# Editing a nanobody against a YkgJ family protein

The target is a YkgJ family cysteine cluster protein from a Candidatus Bathyarchaeota archaeon, possibly a single domain of it. The site combines a helix near the start of the chain, a short stretch just beyond it, and the last helix with its tail. It offers hydrophobic side chains mixed with polar and charged ones.

Target sequence: MHCLHCGKCCHRTEMELSLKDIQRLASAGFRPEDFITVHGDVPRLRNVNGWCYFYDPFKRRCKAYKLRPLGCRIYPVIYVEGEGFTLDKLCPMRHTVSEKEFKLKAKTLKKLLAKIDLERKAFLTLL

Starting nanobody: QVQLVESGGGSVQPGESLRLSCQASGRFFSTMPMAWYRQAPGKQRELVARIGFLGKTKYGDSAWGRFTISRDNTRNTVYLQMTSLNVEDTAVYYCNGKAYVYGEDAEVADYWGRGTQVTVSS

Predicted structure:
């Protein structure tokens, strides 16, 4: 997949975070209270003025691109309840994802979603 | 595995201040709620202060208004700033942290330091 850094996926993001994603970003000096919003029992990337905390729409750049959540690395492969694994229509470069890349990312996404589901049982205790 | 090491304890006079530190080993600190507990001789261990990994704080009745908990994720350290100490603050102070344990069961484990003595006497 070839990313143009257009930021469309970073506008009003709903990207869910694993604990490992949070630990990786925090170890790099980003403060969890700045980049996390809590949605029920699941941590998500926070939006600031409609944009992901890490996305600079002026520079058209994610300031944490190398450390971005695993879900952002897998994007535009997403899971839609009732449909399964698919490519997000919001990504203009989604057609650059090969069938091989799609299958690999879908397997990774399945494991990530299972991890987040397991972690949600403990998440409120960690707050 | 997480190891917690307290420091900063000692003997002081009433009215004085102390700052306790607790340094955590390992990579989990940034997602760990951290807390200070204390236990005076003949008493039950009691919560002094707690700080969640998103920065939300909670204080025990004896500490409210006098003590401040804070954390530094870049140093893997939690602090307890104690002011206006009195003899009733004499206790062993324990650092506590909770960490998610990866496995089949979604368990959160408690980790405890060995404690640091605080003695307030004239």
């Amino acid at each position: 997949m070839h990313c143009l850094h257009c930021g469309k996926c970073c506008h009003r993001t709903e990207m869910e975070l694993s604990l490992k994603d949070i630990q990786r970003l925090a170890s790099a000096g980003f403060r969890p209270e700045d980049f996390i919003t809590v949605h029920g029992d699941v941590p998500r990337l926070r939006n600031v003025n409609g944009w992901c905390y890490f996305y600079d729409p002026f520079k058209r750049r994610c300031k944490a691109y190398k450390l971005r959540p695993l879900g952002c690395r897998i994007y535009p492969v997403i899971y839609v309840e009732g449909e399964g694994f698919t490519l997000d229509k919001l990504c203009p470069m989604r057609h650059t994802v090969s069938e091989k890349e799609f299958k690999l990312k879908a397997k990774t996404l399945k494991k990530l979603l299972a991890k987040i589901d397991l972690e949600r049982k403990a998440f409120l205790t960690l707050l | 595995q997480v190891q917690l090491v307290e420091s900063g304890g000692g003997s002081v006079q009433p009215g004085e201040s102390l700052r306790l530190s607790c340094q955590a080993s390992g990579r989990f600190f940034s997602t760990m709620p951290m807390a200070w507990y204390r236990q005076a001789p003949g008493k039950q261990r009691e919560l002094v202060a707690r700080i969640g990994f998103l920065g939300k704080t909670k204080y025990g009745d004896s500490a409210w208004g006098r003590f401040t908990i804070s954390r530094d994720n870049t140093r893997n350290t939690v602090y307890l700033q104690m002011t206006s100490l009195n003899v009733e603050d004499t206790a062993v102070y324990y650092c506590n942290g909770k960490a998610y344990v990866y496995g089949e069961d979604a368990e959160v484990a408690d980790y405890w330091g060995r404690g640091t003595q605080v003695t307030v006497s004239s």

Residues are numbered sequentially along each chain, without an antibody numbering scheme. Every structure and every effect on binding here is computed, not measured. Each variant is compared with its parent, the best design up to that point.

At the outset, the nanobody's CDR1 loop lies against target L19, I22, Q23 and L126. In CDR2, F53 and L54 cover a hydrophobic patch that includes target P32, I36, F123, L126 and L127. CDR3 reaches across both helices.

## 1. R50I

Q: What happens when R50I puts a branched hydrocarbon into CDR2?

A: Predicted affinity is lower. R50 hydrogen-bonds to the backbone of target T125 and L127, which an isoleucine side chain cannot do. The variant has no reliable modelled pose, so the loss of these bonds is only an inferred cause.

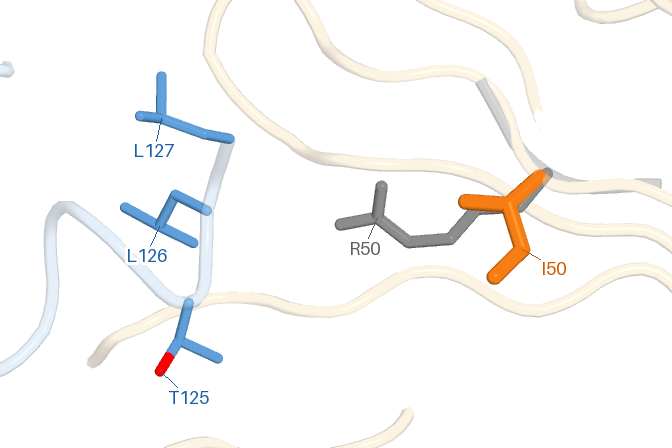
R50I laid onto the parent's pose near target T125, L126 and L127, with the old side chain gray, the new one orange and target residues blue. Throughout, dashed lines are the polar contacts of just the one model drawn; the text goes by what most predictions agree on, which may be fewer bonds.

## 2. Y102W

Q: How does Y102W, a larger ring in CDR3, fare?

A: The calculation disfavors it. Tyrosine rests against target K20, and tryptophan adds Q23. However, binder F53 loses target L127 and binder A106 loses target K121, suggesting that the extra bulk disturbs the fit elsewhere.

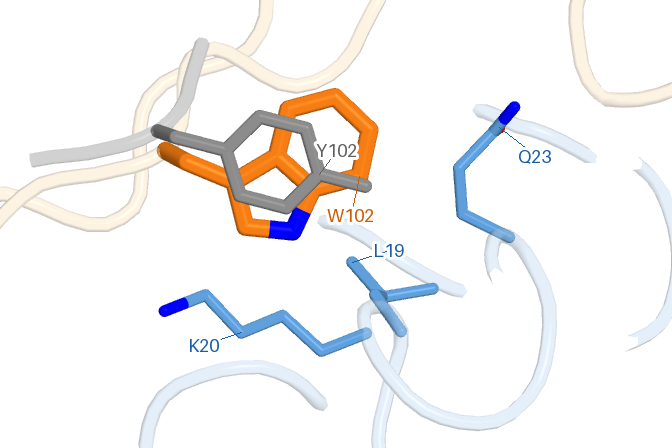
Y102W near target L19, K20 and Q23, with the parent laid onto the variant's pose.

## 3. K98Y

Q: What does K98Y do at the base of CDR3?

A: It is predicted to be damaging. The flexible lysine only grazes target T125 and L126, and with tyrosine no dependable pose emerges. A rigid ring may be hard to accommodate, but the contacts do not settle the cause.

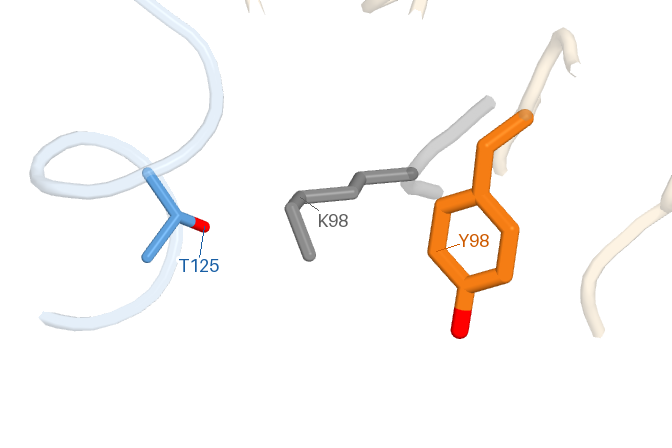
K98Y beside target T125.

## 4. R50L

Q: What about leucine in CDR2, with R50L?

A: Predicted affinity is much lower. Like isoleucine, leucine cannot replace arginine's hydrogen bonds to the backbone of target T125 and L127, and the placement again becomes uncertain. Why leucine costs more is unexplained.

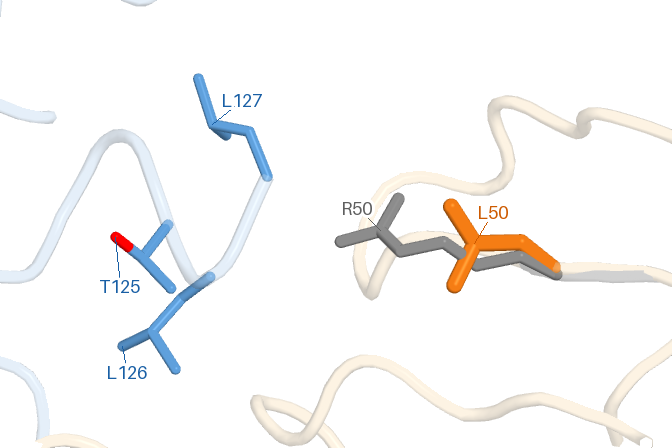
R50L laid onto the parent's pose near target T125, L126 and L127.

## 5. R50N

Q: And if the replacement is polar, as in R50N?

A: This is disfavored by the calculation too. Asparagine can donate hydrogen bonds, but it is short and makes no lasting contact with the target. Together, the substitutions suggest that arginine's reach and charge suit the exposed backbone at the target's tail.

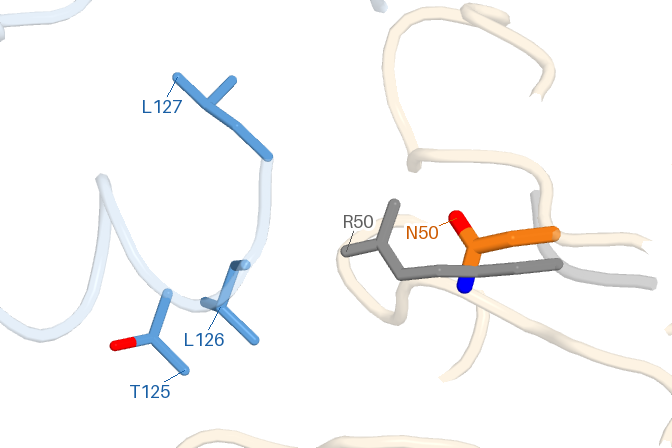
R50N near target T125, L126 and L127.

## 6. A106L

Q: What follows from enlarging a CDR3 alanine with A106L?

A: The edit is predicted to be damaging. Alanine touches target L118 and K121, while leucine touches L118 and E119. Binder Y100 trades target E119 for L126, and binder V108 loses target T125. The larger side chain seems to displace its neighbours along the last helix.

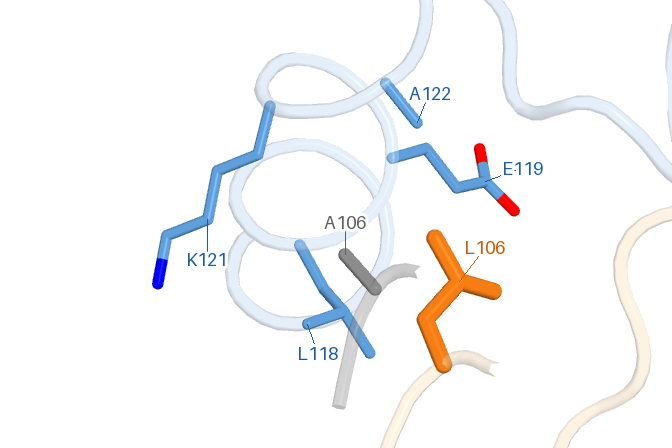
A106L with target L118, E119, K121 and A122.

## 7. T31L/P33S/E104L

Q: How does T31L/P33S/E104L, which alters both CDR1 and CDR3, compare?

A: Predicted affinity is higher, and this variant becomes the parent. L31 keeps threonine's packing against target I22 and Q23, but gives up L19 and the hydrogen bond to Q23. S33 touches target L126, as proline did. E104 skimmed target L118, whereas L104 has no stable partner.

Elsewhere, binder F53 gains a backbone-to-backbone hydrogen bond with target L126. Binder R50 and F53 lose their contacts with target L127, and binder A106 loses target K121. The new bond may matter, but no single edit can be credited.

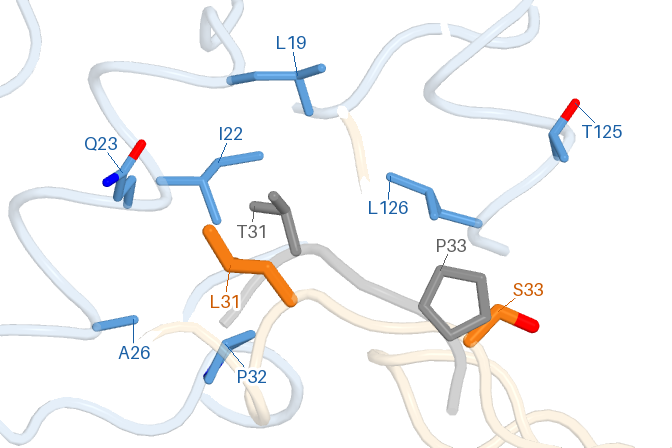
T31L and P33S among target L19, I22, Q23, A26, P32, T125 and L126.

## 8. G52W

Q: What is the effect of G52W, from the smallest residue to the largest, in CDR2?

A: The calculation strongly disfavors it. Glycine lightly brushes target L126 and L127, right beside binder F53. The tryptophan variant cannot be placed with confidence. Probably there is no room for the ring, or the loop needs glycine's backbone freedom.

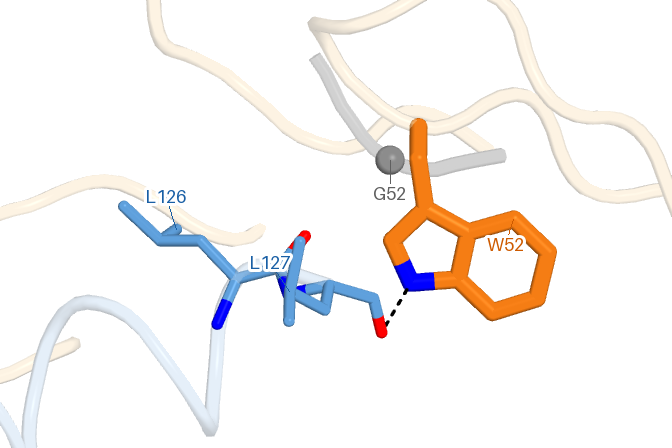
G52W beside target L126 and L127.

## 9. Y102D

Q: What does a negative charge in CDR3, Y102D, bring?

A: It is predicted to be advantageous and is carried forward. In this parent, tyrosine makes only glancing contact with target L19, K20 and Q23. Aspartate forms a salt bridge with K20. Binder Y100 also gains a hydrogen bond to target E119, the binder G103 backbone bonds to target K115, and binder F53 reaches target I36. Given the tryptophan result, complementary charge appears more useful here than aromatic surface.

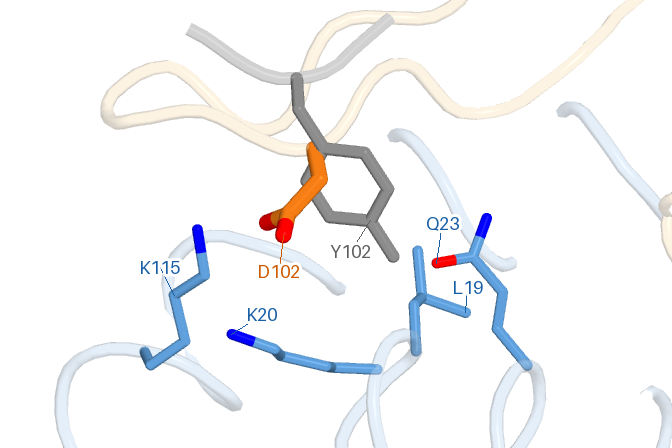
Y102D with target L19, K20, Q23 and K115.

## 10. F28S/D102E/G103W

Q: What comes of F28S/D102E/G103W, spread over CDR1 and CDR3?

A: The combination is predicted to be tolerated, with no clear gain, so the parent stays. The longer E102 pairs with target K115 instead of K20. W103 loses glycine's backbone bond to K115 and finds no steady replacement. Position 28 stays peripheral, trading a faint contact with target S27 for one with Q23. Either lysine may serve as a partner for the acid, though the edits could offset one another.

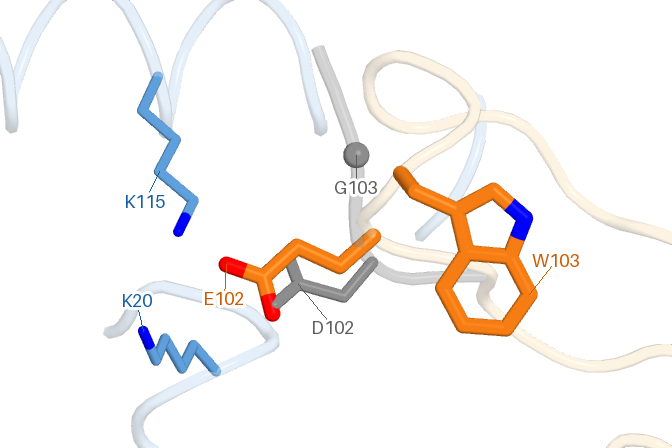
D102E and G103W with target K20 and K115.

## 11. K56T/Y100K/V108S

Q: Where does K56T/Y100K/V108S, in CDR2 and CDR3, leave the design?

A: Predicted affinity is far lower, and no trustworthy pose remains. In the parent, Y100 lies against target L19 and Q23 and hydrogen-bonds to E119. V108 covers target A122 and T125, while K56 hardly meets target L127. Losing the ring and valine's hydrophobic surface is a plausible cause, but the edits cannot be separated.

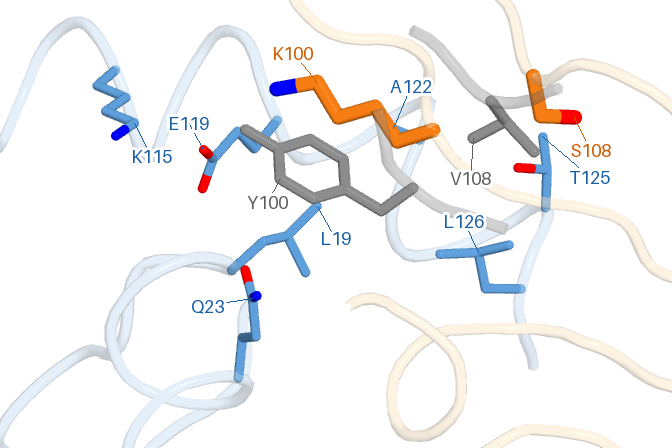
Y100K and V108S with target L19, Q23, K115, E119, A122, T125 and L126.

## 12. L31T

Q: What happens when L31T restores the original CDR1 residue?

A: The calculation favors it, making this the new parent. Leucine touches target I22 and Q23, and threonine only Q23. Binder Y100 gains a backbone hydrogen bond to Q23, while binder G103 loses its bond to target K115. The smaller residue may let Q23 settle against CDR3. An edit that arrives in a favored combination need not be helpful itself.

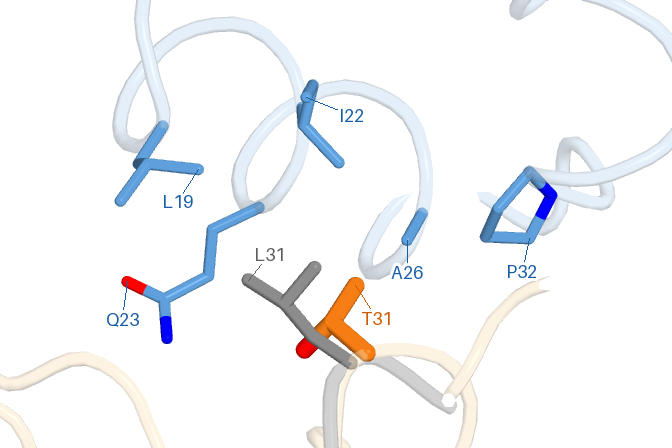
L31T with target L19, I22, Q23, A26 and P32.

## 13. S33A

Q: How does removing a CDR1 hydroxyl with S33A affect the design?

A: Predicted affinity is about the same, and serine stays. Both residues sit against target L126, so the hydroxyl seems dispensable. Binder R50 regains a hydrogen bond to the target T125 backbone and binder F53 regains target L127, without a clear net benefit.

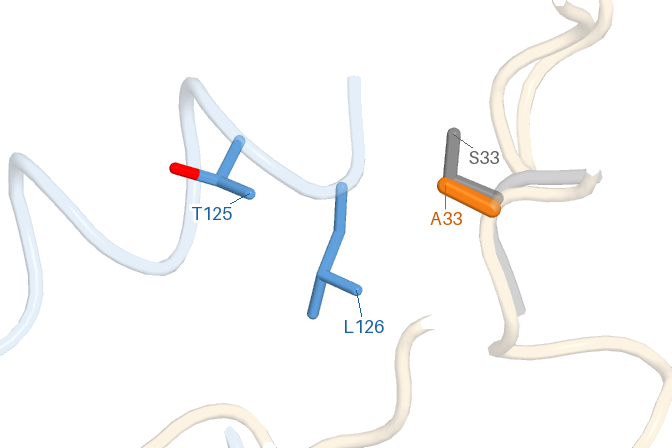
S33A beside target T125 and L126.

## 14. T31A/K56P/K98I

Q: What results from T31A/K56P/K98I, an edit in each CDR?

A: The set is predicted to be damaging. A31 gives up threonine's packing on target Q23 and only skims I22, A26 and L126. P56 loses lysine's faint touch on target L127. I98 keeps target T125 and adds L126. Weaker packing at 31 or a proline-constrained CDR2 could be responsible, but neither is isolated.

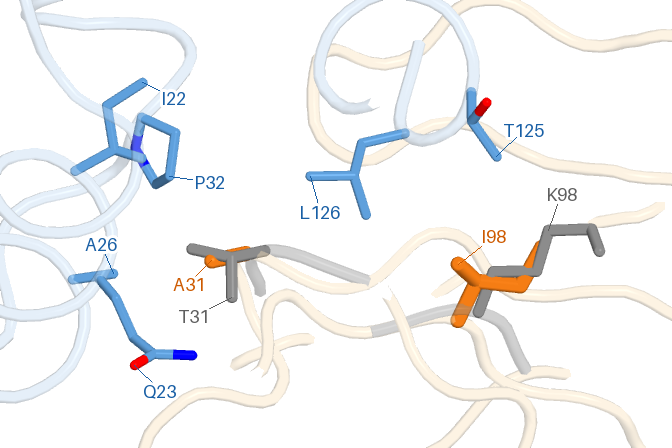
T31A and K98I with target I22, Q23, A26, P32, T125 and L126.

## 15. E107S

Q: What does removing a CDR3 charge with E107S do?

A: It is predicted to be tolerated, with essentially no change, and the parent is kept. Neither glutamate nor serine holds a contact with the target, which fits a position outside the interface.

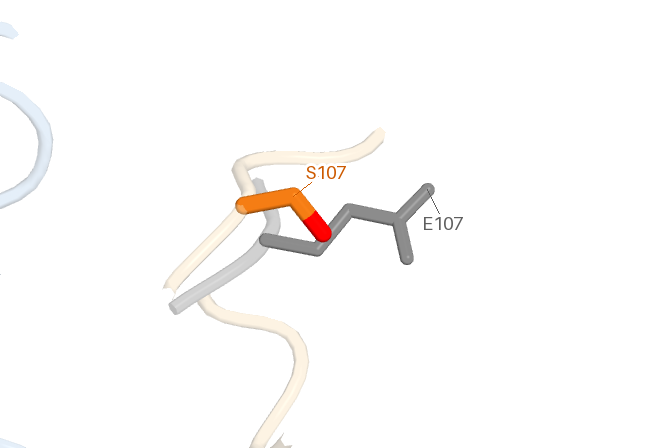
E107S, with no target residue close enough to draw.

## 16. T31D

Q: How does an acid fare in CDR1, with T31D?

A: It is strongly disfavored by the calculation. Aspartate keeps threonine's contact with target Q23 and adds A26, and binder G103 regains its backbone bond to target K115. These contacts do not explain the drop. A likely cost is stripping water from a carboxylate that has no positive partner, unlike binder D102.

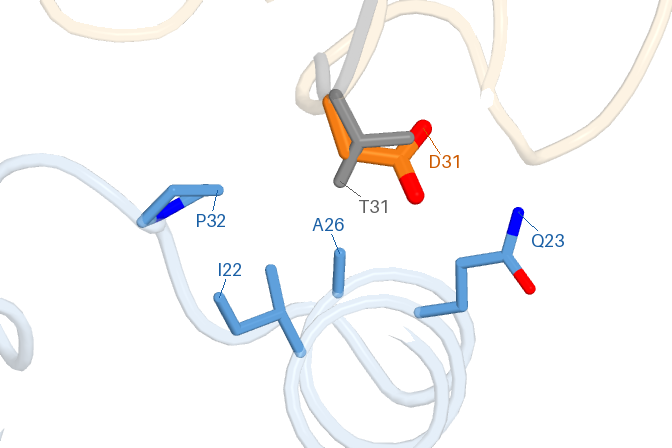
T31D with target I22, Q23, A26 and P32.

## 17. L104E

Q: What happens when L104E returns glutamate to CDR3?

A: Predicted affinity is little changed, so leucine stays. Leucine has no steady target contact, and glutamate just grazes target L118. Binder G103 recovers its backbone bond to target K115, but the position appears to matter little.

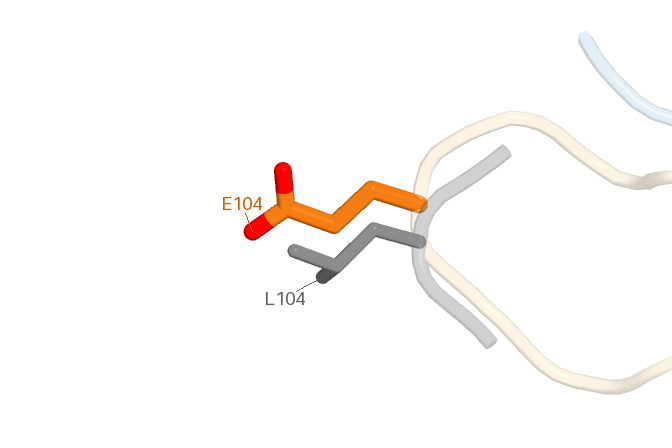
L104E, with no target residue close enough to draw.

## The resulting design

The best design is variant 12, which differs from the start by P33S/E104L/Y102D. Its predicted affinity is far higher than the starting nanobody's, and its interface is modelled with confidence.

Final sequence: QVQLVESGGGSVQPGESLRLSCQASGRFFSTMSMAWYRQAPGKQRELVARIGFLGKTKYGDSAWGRFTISRDNTRNTVYLQMTSLNVEDTAVYYCNGKAYVDGLDAEVADYWGRGTQVTVSS

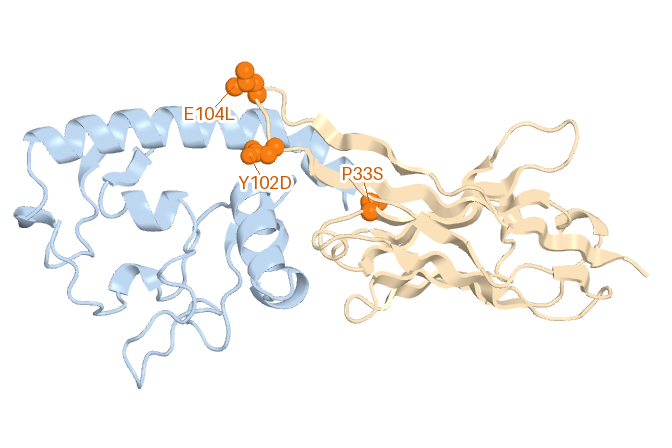
The final complex, with the target pale blue, the binder pale orange and side chains that differ from the start as orange spheres.

## What this target wants

The predictions favor keeping hydrophobic F53 and L54 in the binder, together covering target P32, I36, F123, L126 and L127, with the F53 backbone bonded to L126. Binder Y100 spans target L19, K20 and Q23, and V108 rests on A122, although neither was edited alone.

Around this core, the calculation favors an acid at binder 102 to meet target K20, and a small, neutral threonine at 31 against Q23. Serine or alanine suits 33, beside target L126. It prefers glycine at 52, lysine over tyrosine at 98, and alanine at 106. Arginine beats every replacement tried at 50, though its hydrogen bonds are not steady in the final model. Positions 104 and 107 tolerate the changes tried.

The predictions argue against large side chains at binder 52 and 106, aromatics at 102, shorter uncharged residues at 50, and an unpaired negative charge at 31.